# Nanobody mutations against an Erysipelotrichia single-stranded DNA-binding protein

The target is a single-stranded DNA-binding protein from Erysipelotrichia, possibly one domain of it.

Target sequence: MISDVFLTGRITKVLNKTTRYVEVERLVPDQGKYVVDNIPVSFWNKEPNSFFMKLNEGTLIVLRGRIQNEEQFGIIVIAEQLAVLGEKSLQPQGG

Starting nanobody, numbered sequentially along its chain: QVQLVESGGGLVQTGDSLRLSCAASGRTSSIFEMGWFRQAPGKERELVAAINTGDGTTYYADFAKGRFTISRDNAKNMLYLRMSSLKPEDTAVYYCAASRWISAYPRESDFDYWGQGTQVTVSS

Predicted starting complex, target first:
Amino acid sequence: MISDVFLTGRITKVLNKTTRYVEVERLVPDQGKYVVDNIPVSFWNKEPNSFFMKLNEGTLIVLRGRIQNEEQFGIIVIAEQLAVLGEKSLQPQGG
Amino acid sequence: QVQLVESGGGLVQTGDSLRLSCAASGRTSSIFEMGWFRQAPGKERELVAAINTGDGTTYYADFAKGRFTISRDNAKNMLYLRMSSLKPEDTAVYYCAASRWISAYPRESDFDYWGQGTQVTVSS
Repeated sequence: MISDVFLTGRITKVLNKTTRYVEVERLVPDQGKYVVDNIPVSFWNKEPNSFFMKLNEGTLIVLRGRIQNEEQFGIIVIAEQLAVLGEKSLQPQGG
Repeated sequence: QVQLVESGGGLVQTGDSLRLSCAASGRTSSIFEMGWFRQAPGKERELVAAINTGDGTTYYADFAKGRFTISRDNAKNMLYLRMSSLKPEDTAVYYCAASRWISAYPRESDFDYWGQGTQVTVSS
């Protein structure tokens, strides 16, 4: 049995020493609104000093990985490949 | 856009040590993983070792553990492979490779850029 996850999103809050949220925008509106999903993501090696844990908040990434059930957190994504698309970006403004 | 040039290959005897070097040039700021692959005559190219350019995390194939050491000089954009206790079965063309991806289990298909290779021959 296999799971295969592909996400593009921005790294946001730190959840714990090895896990961060990745904000993923939905491509189509849900009930007339564009919403985001905050997906908990860990690197495969789960090291507090990993490259992933050191990335700045707001960094745009693409990852491929798998889902994993964590007793403390429920479902999380384990990133097995990751590339940085932009180290920092400004939030869109009404302008 | 990224160019990789290997050096340091040659003819050595069983038990010798050898250090391979790879100079990276061009648009290297997008490279997050580098590695060494090898291809013996009549065989498929196989991973030897890889290193994350950001945090220095390494990966070694089973045959390389304990005998080979991958390292990188970020300031010089140089990748190294120190090979010790060389055996005739280590005879191969050794390739430097670079990737825009960081991977848990680096595979040949994950690497975007390749050098031309340097021959290592280990005589008995």

All structures and outcomes here are model predictions, not experimental measurements.

## I to R at position 102

Problem: Each variant is built on and compared with the best design so far, called the template. In the nanobody's CDR3 loop, I102 rests against target W44 and F51 and forms a backbone-to-backbone hydrogen bond with target L82. What does mutating I to R do?

Solution: The mutation is predicted to destabilize the complex greatly, and no reliable binding pose emerges. A long, charged side chain probably suits this aromatic patch poorly. The template is unchanged.

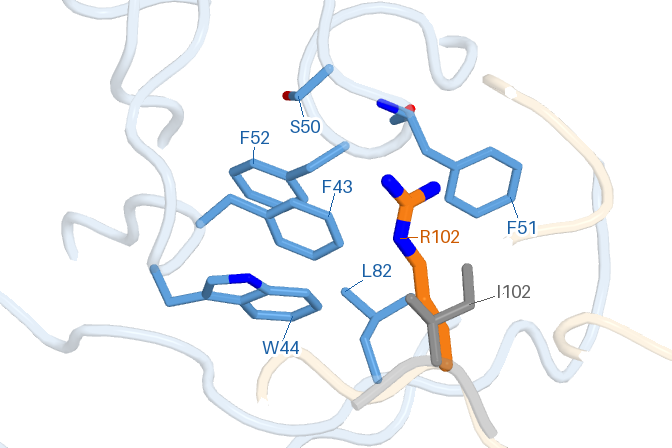
I to R at position 102, overlaid on the template's pose near target W44, F51 and L82, with the old side chain gray, the new one orange and target residues blue. Throughout, dashed lines are the polar contacts of just the one model drawn; some don't hold up in repeat predictions, and the text doesn't count them.

## D to W at position 55

Problem: In CDR2, D55 hydrogen-bonds to the backbone of F51, a helical residue of the target. How does W fare here?

Solution: It is predicted to destabilize the complex severely, so D stays. The variant cannot be placed with confidence, but the likely cost is the carboxylate, a good acceptor for a backbone NH.

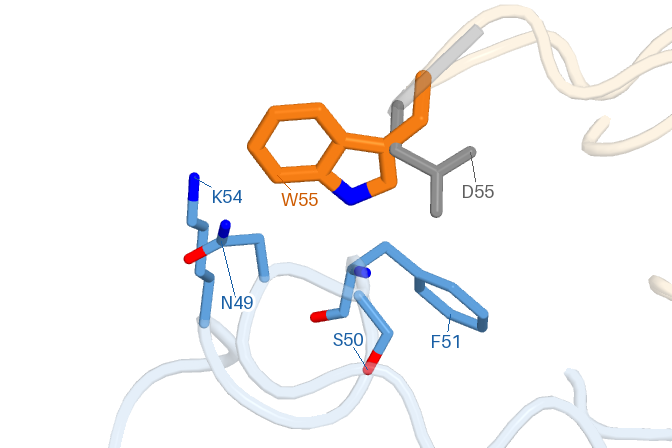
D to W at position 55, with target N49, S50, F51 and K54.

## S to A at position 103

Problem: S103 in CDR3 lies against target Q81 and hydrogen-bonds to it. What follows from changing S to A?

Solution: This variant is predicted to destabilize the complex sharply and is discarded. Its pose is uncertain. Since A is essentially S without the hydroxyl, the bond to Q81 probably matters.

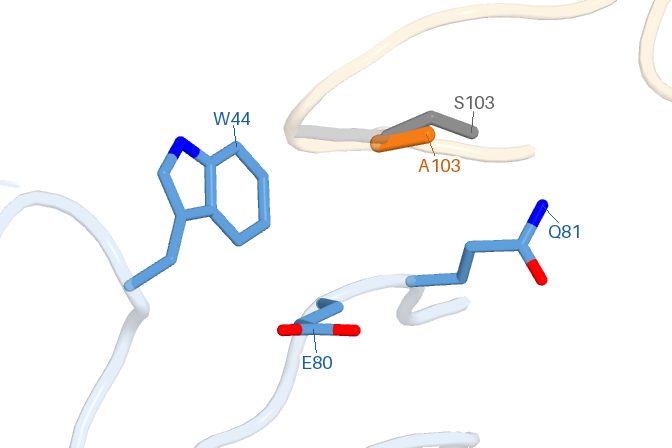
S to A at position 103, with target W44, E80 and Q81.

## S to G at position 103

Problem: What if the same S103, partner of target Q81, becomes G?

Solution: G too is predicted to destabilize the complex greatly, leaving no dependable pose. It lacks the hydroxyl and may also loosen the loop. The template keeps S.

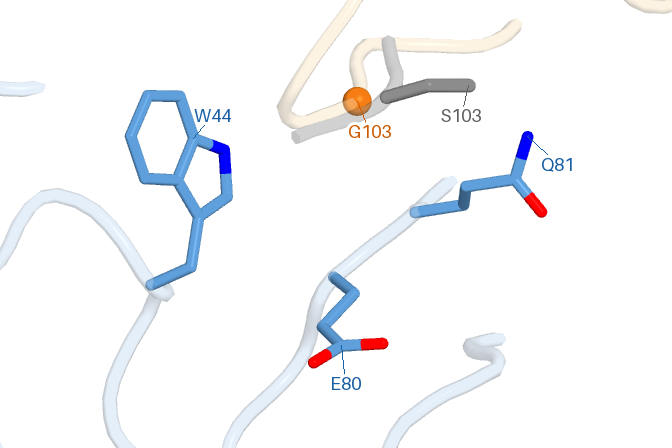
S to G at position 103, with target W44, E80 and Q81.

## G to D at position 54

Problem: G54 in CDR2 only grazes target F51. What is the effect of mutating G to D?

Solution: The change is predicted to destabilize the complex and is dropped. No trustworthy pose results, and so faint a contact explains little. The loop may need glycine's flexibility, or may dislike another negative charge beside its own D55.

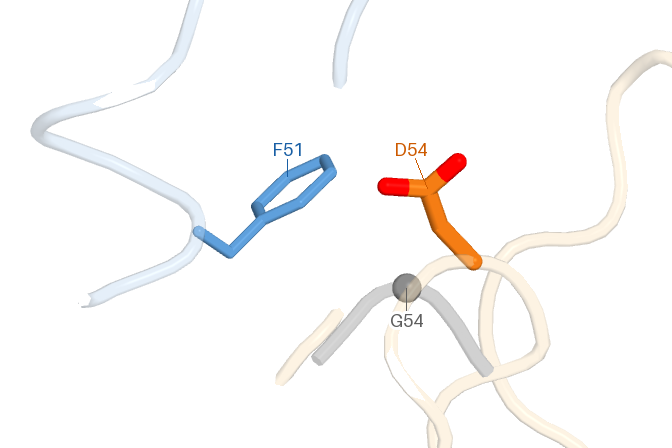
G to D at position 54, with target F51.

## W to H at position 101

Problem: W101 in CDR3 spreads across the target's strand residues V62, Q81, L82 and A83. How does H compare?

Solution: H is predicted to destabilize the complex substantially, and W is retained. The docking is unresolved, but a smaller, more polar ring plausibly covers less of this largely nonpolar surface.

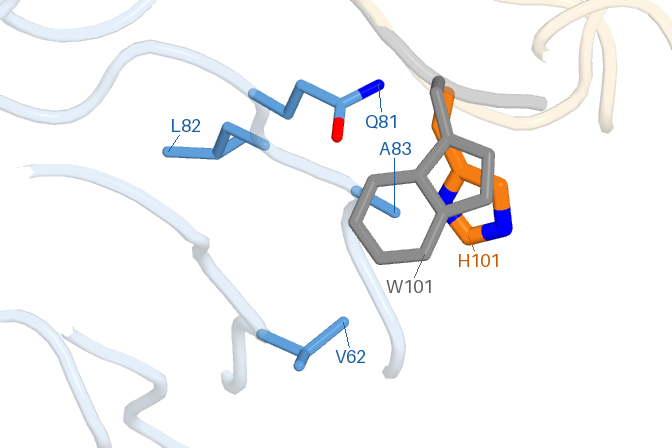
W to H at position 101, overlaid on the template's pose near target V62, Q81, L82 and A83.

## A to W at position 104

Problem: A104 in CDR3 touches target W44 and E80, and its backbone hydrogen-bonds to that of E80. What happens when A becomes W?

Solution: The variant is predicted to destabilize the complex heavily and is set aside. With no convincing pose, one can only infer that the double ring is too bulky or a poor partner for acidic E80.

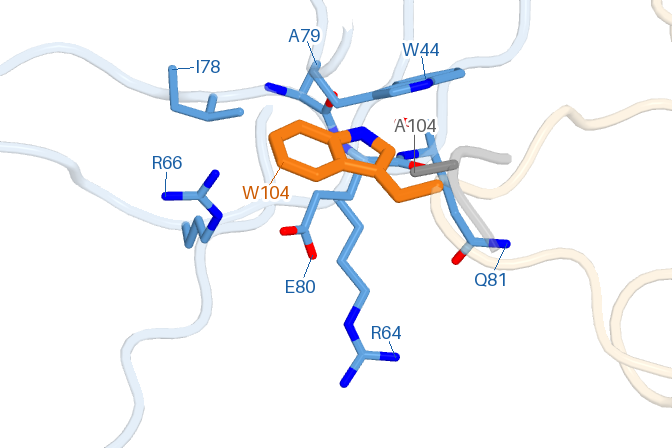
A to W at position 104, overlaid on the template's pose near target W44, R64, E80 and Q81.

## D to G at position 110

Problem: Further along CDR3, D110 also hydrogen-bonds to target Q81. What does replacing D with G do?

Solution: The replacement is predicted to destabilize the complex, and the binding pose becomes doubtful. G has no side chain to accept a hydrogen bond, which is the likely cause. D stays.

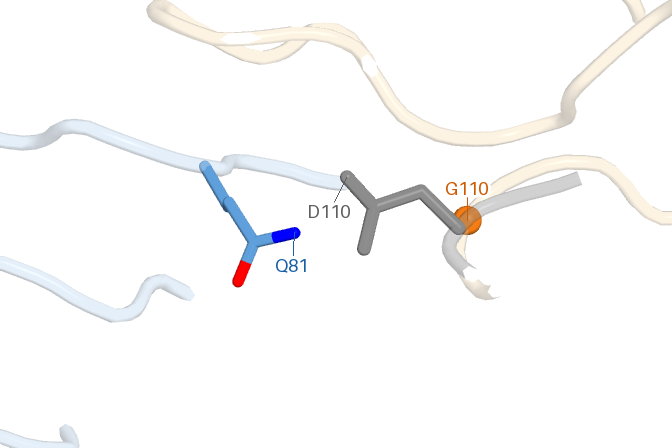
D to G at position 110, with target Q81.

## N to Y at position 52

Problem: N52 in CDR2 makes only marginal contact with target F51. How does the complex respond to Y?

Solution: Y is predicted to destabilize it, so the template stands. No clear pose is found and the contacts offer no explanation, though a large ring might crowd the loop.

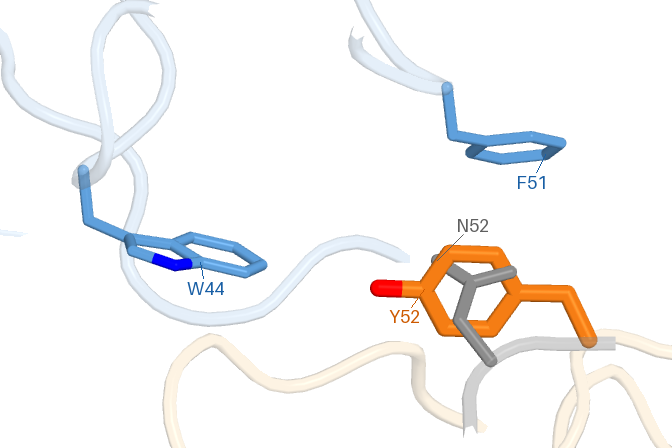
N to Y at position 52, with target W44 and F51.

## D to P at position 110

Problem: Suppose D110, hydrogen-bonded to target Q81, becomes P. What is expected?

Solution: P is predicted to destabilize the complex and is not kept. The arrangement of the chains is uncertain. Like G, P cannot supply the side-chain bond, and its ring may also strain the backbone.

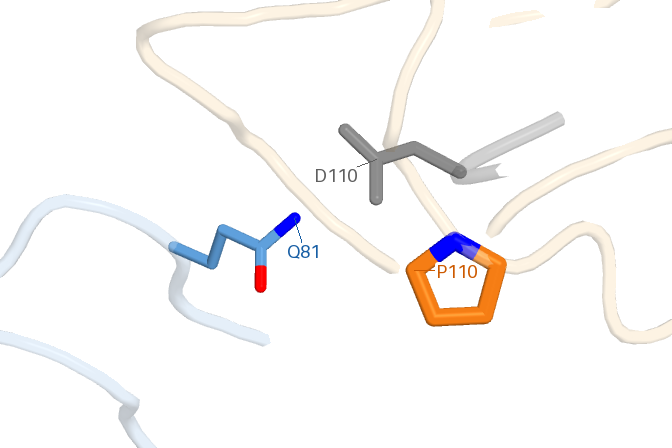
D to P at position 110, with target Q81.

## S to K at position 103

Problem: S103 both touches and hydrogen-bonds to target Q81. What comes of mutating S to K?

Solution: The mutation is predicted to destabilize the complex strongly, again without a credible pose. Although K can donate hydrogen bonds, it is probably too long to stand in for S. Together, A, G and K suggest a need for a short polar side chain, and S remains.

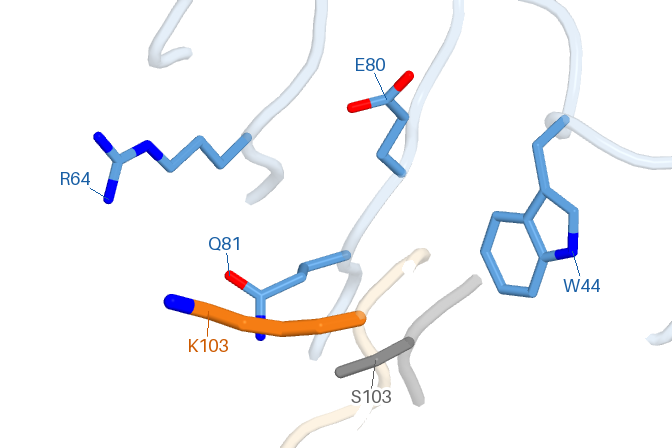
S to K at position 103, overlaid on the template's pose near target W44, R64, E80 and Q81.

## I to A at position 102

Problem: I102 contacts target W44 and F51 while pairing its backbone with target L82. How does A perform?

Solution: A is predicted to destabilize the complex, though less drastically than R, and is rejected. Its pose is unreliable. A methyl group adds no charge but presumably leaves the space between the aromatic rings underfilled.

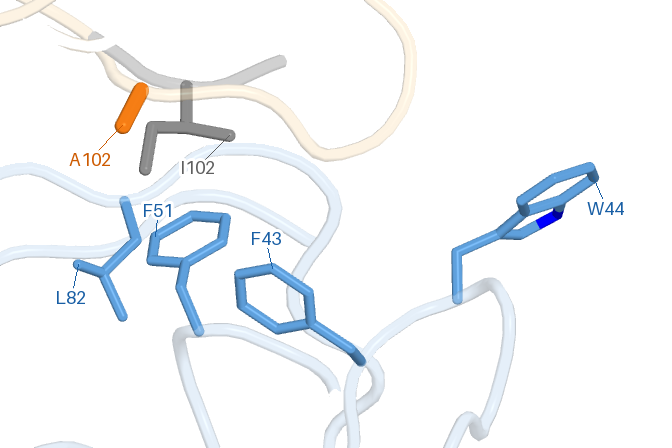
I to A at position 102, with target F43, W44, F51 and L82.

## D to I at position 55

Problem: D55 bonds to the backbone of target F51. What happens with I in its place?

Solution: This change is predicted to destabilize the complex profoundly, so D is kept. No pose is well supported. The side chain of I cannot hydrogen-bond, and being nonpolar near F51 apparently does not compensate.

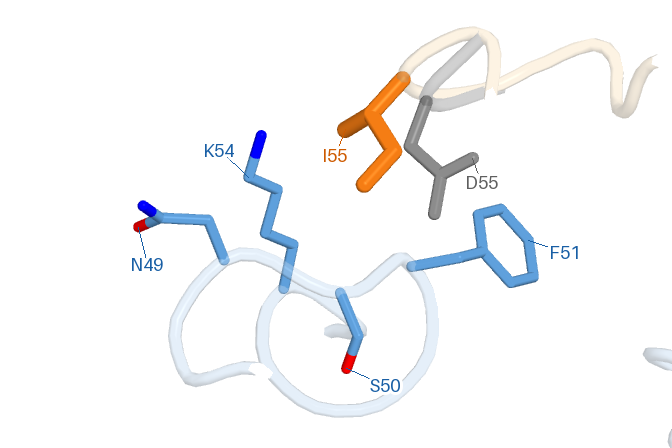
D to I at position 55, overlaid on the template's pose near target N49, S50, F51 and K54.

## D to H at position 110

Problem: How does H compare with D110 as a partner for target Q81?

Solution: H is predicted to destabilize the complex and is not carried forward. The variant has no settled pose. Its ring can hydrogen-bond, but probably lacks the charge or geometry that suits this spot.

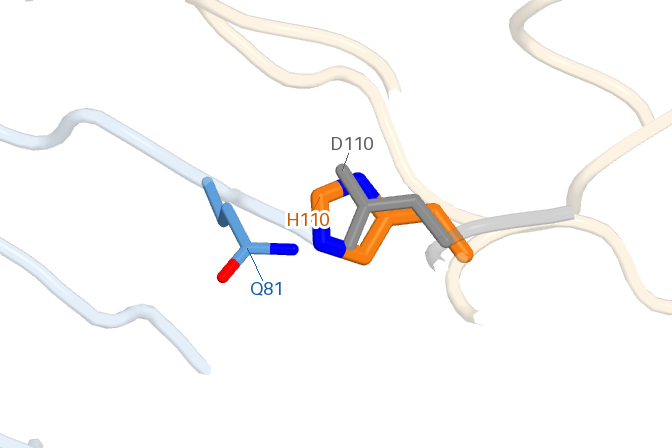
D to H at position 110, with target Q81.

## A to H at position 104

Problem: A104 sits against target W44 and E80, backbone bonded to the latter. What does mutating A to H do?

Solution: It is predicted to stabilize the complex greatly, and this variant becomes the template. H104 keeps the earlier contacts and adds a hydrogen bond to E80. Smaller and more polar than W, its ring seems able to fit beside W44 while engaging the acidic side chain.

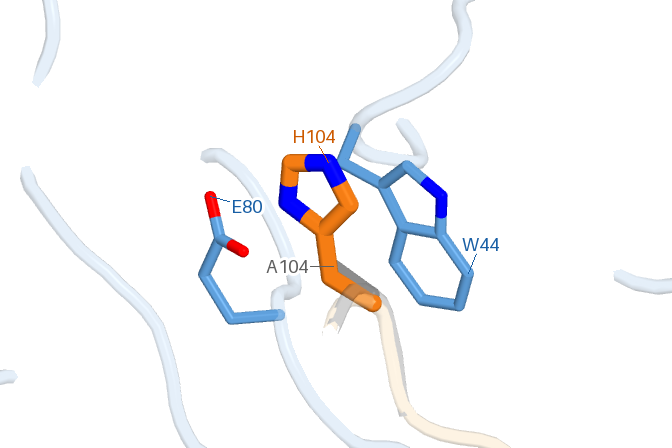
A to H at position 104, with target W44 and E80.

## D to T at position 55

Problem: The template now carries H104. What if D55, which hydrogen-bonds to the backbone of target F51, becomes T?

Solution: T is predicted to destabilize the complex severely, and D remains. T55 only brushes F51, and the hydrogen bond is gone. Taken with W and I, this suggests that the site needs the reach or charge of the carboxylate, which a small polar group does not replace.

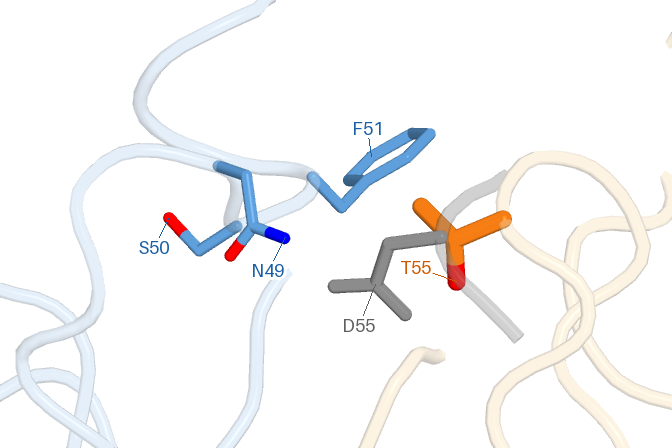
D to T at position 55, with target N49, S50 and F51.

## F to L at position 32

Problem: In CDR1, F32 leans on target F51 and V84. How does L fare?

Solution: The mutation is predicted to stabilize the complex and joins H104 in the template. L32 keeps both contacts and also meets target A83. A smaller, branched side chain may settle into this nonpolar surface more snugly than a flat ring.

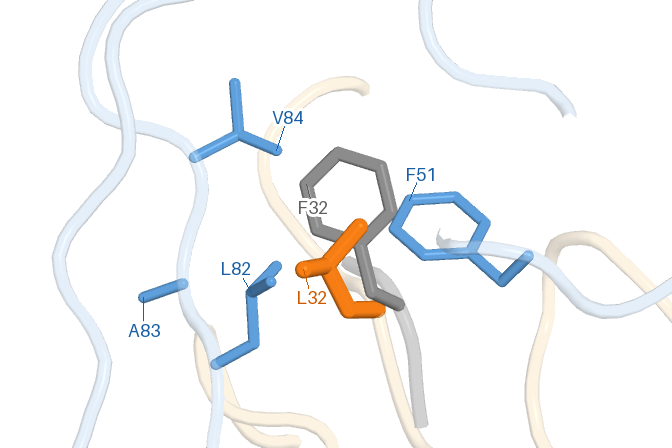
F to L at position 32, with target F51, L82, A83 and V84.

## I to R at position 102, alongside L32 and H104

Problem: In the current template, I102 nestles against target F43, W44 and L82 and retains its backbone bond to L82. What does R do in this setting?

Solution: Once more it is predicted to destabilize the complex greatly, so I102 stays. R102 keeps the backbone bond and lies against F43, W44 and F51, but no longer packs against L82. Elsewhere, binder L32 loses target A83, and binder D55 loses both its packing and its hydrogen bond with target F51. Accommodating the long, charged side chain probably shifts the neighbouring loops.

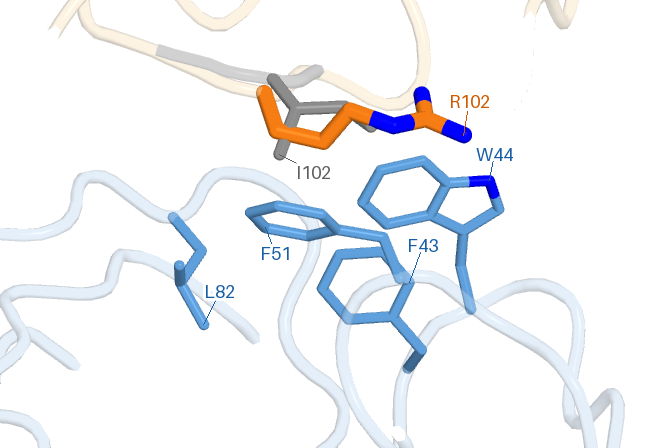
I to R at position 102, with target F43, W44, F51 and L82.

## D to N at position 110

Problem: D110 still hydrogen-bonds to target Q81. What is the effect of N, similar in shape but uncharged?

Solution: N is predicted to destabilize the complex and is not adopted. N110 hardly reaches Q81, and binder S103 stops packing against that residue too. Since G, P and H also fall short, the carboxylate itself seems to matter.

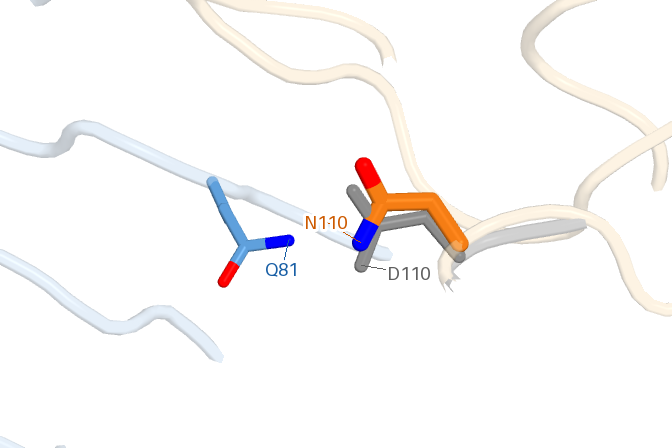
D to N at position 110, with target Q81.

## The overall best design

The best design combines A to H at position 104 with F to L at position 32. Relative to the starting nanobody, it is predicted to stabilize the complex greatly, although confidence in its modelled interface is only moderate.

Final sequence: QVQLVESGGGLVQTGDSLRLSCAASGRTSSILEMGWFRQAPGKERELVAAINTGDGTTYYADFAKGRFTISRDNAKNMLYLRMSSLKPEDTAVYYCAASRWISHYPRESDFDYWGQGTQVTVSS

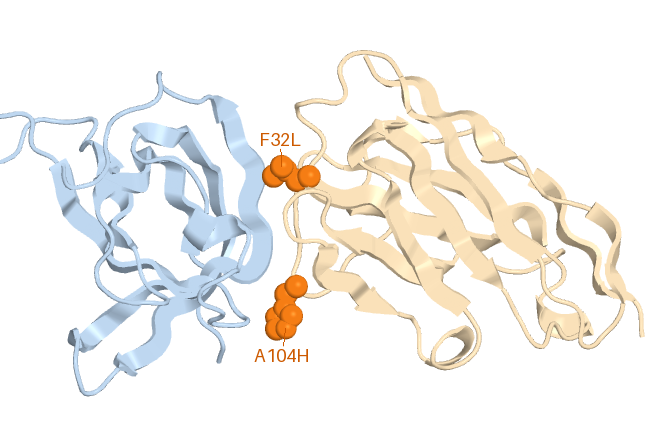
The whole final complex, with the target pale blue, the binder pale orange and the mutated side chains at positions 32 and 104 as orange spheres.

## What this target wants from a binder

The predictions favor a CDR3 that runs along the target's E80 to V84 strand, pairing backbones through binder positions 102 and 104. They favor a large aromatic W at 101 over target V62 and Q81 to A83, and a nonpolar I at 102 against target F43, W44 and L82. At 104, they favor H, which can touch target W44 and hydrogen-bond to E80.

Target Q81 appears best served by a short hydroxyl at binder position 103 and a carboxylate at 110. Around target F51, the predictions favor D at 55 to bond with the backbone, and L at 32 for packing that extends to target A83 and V84.

They disfavor charge or lost bulk at 102, a smaller polar ring at 101, W at 104, and every tested replacement of S103, D55 or D110. Even lightly touching binder positions are not free to change, since Y at 52 and D at 54 are each predicted to destabilize the complex.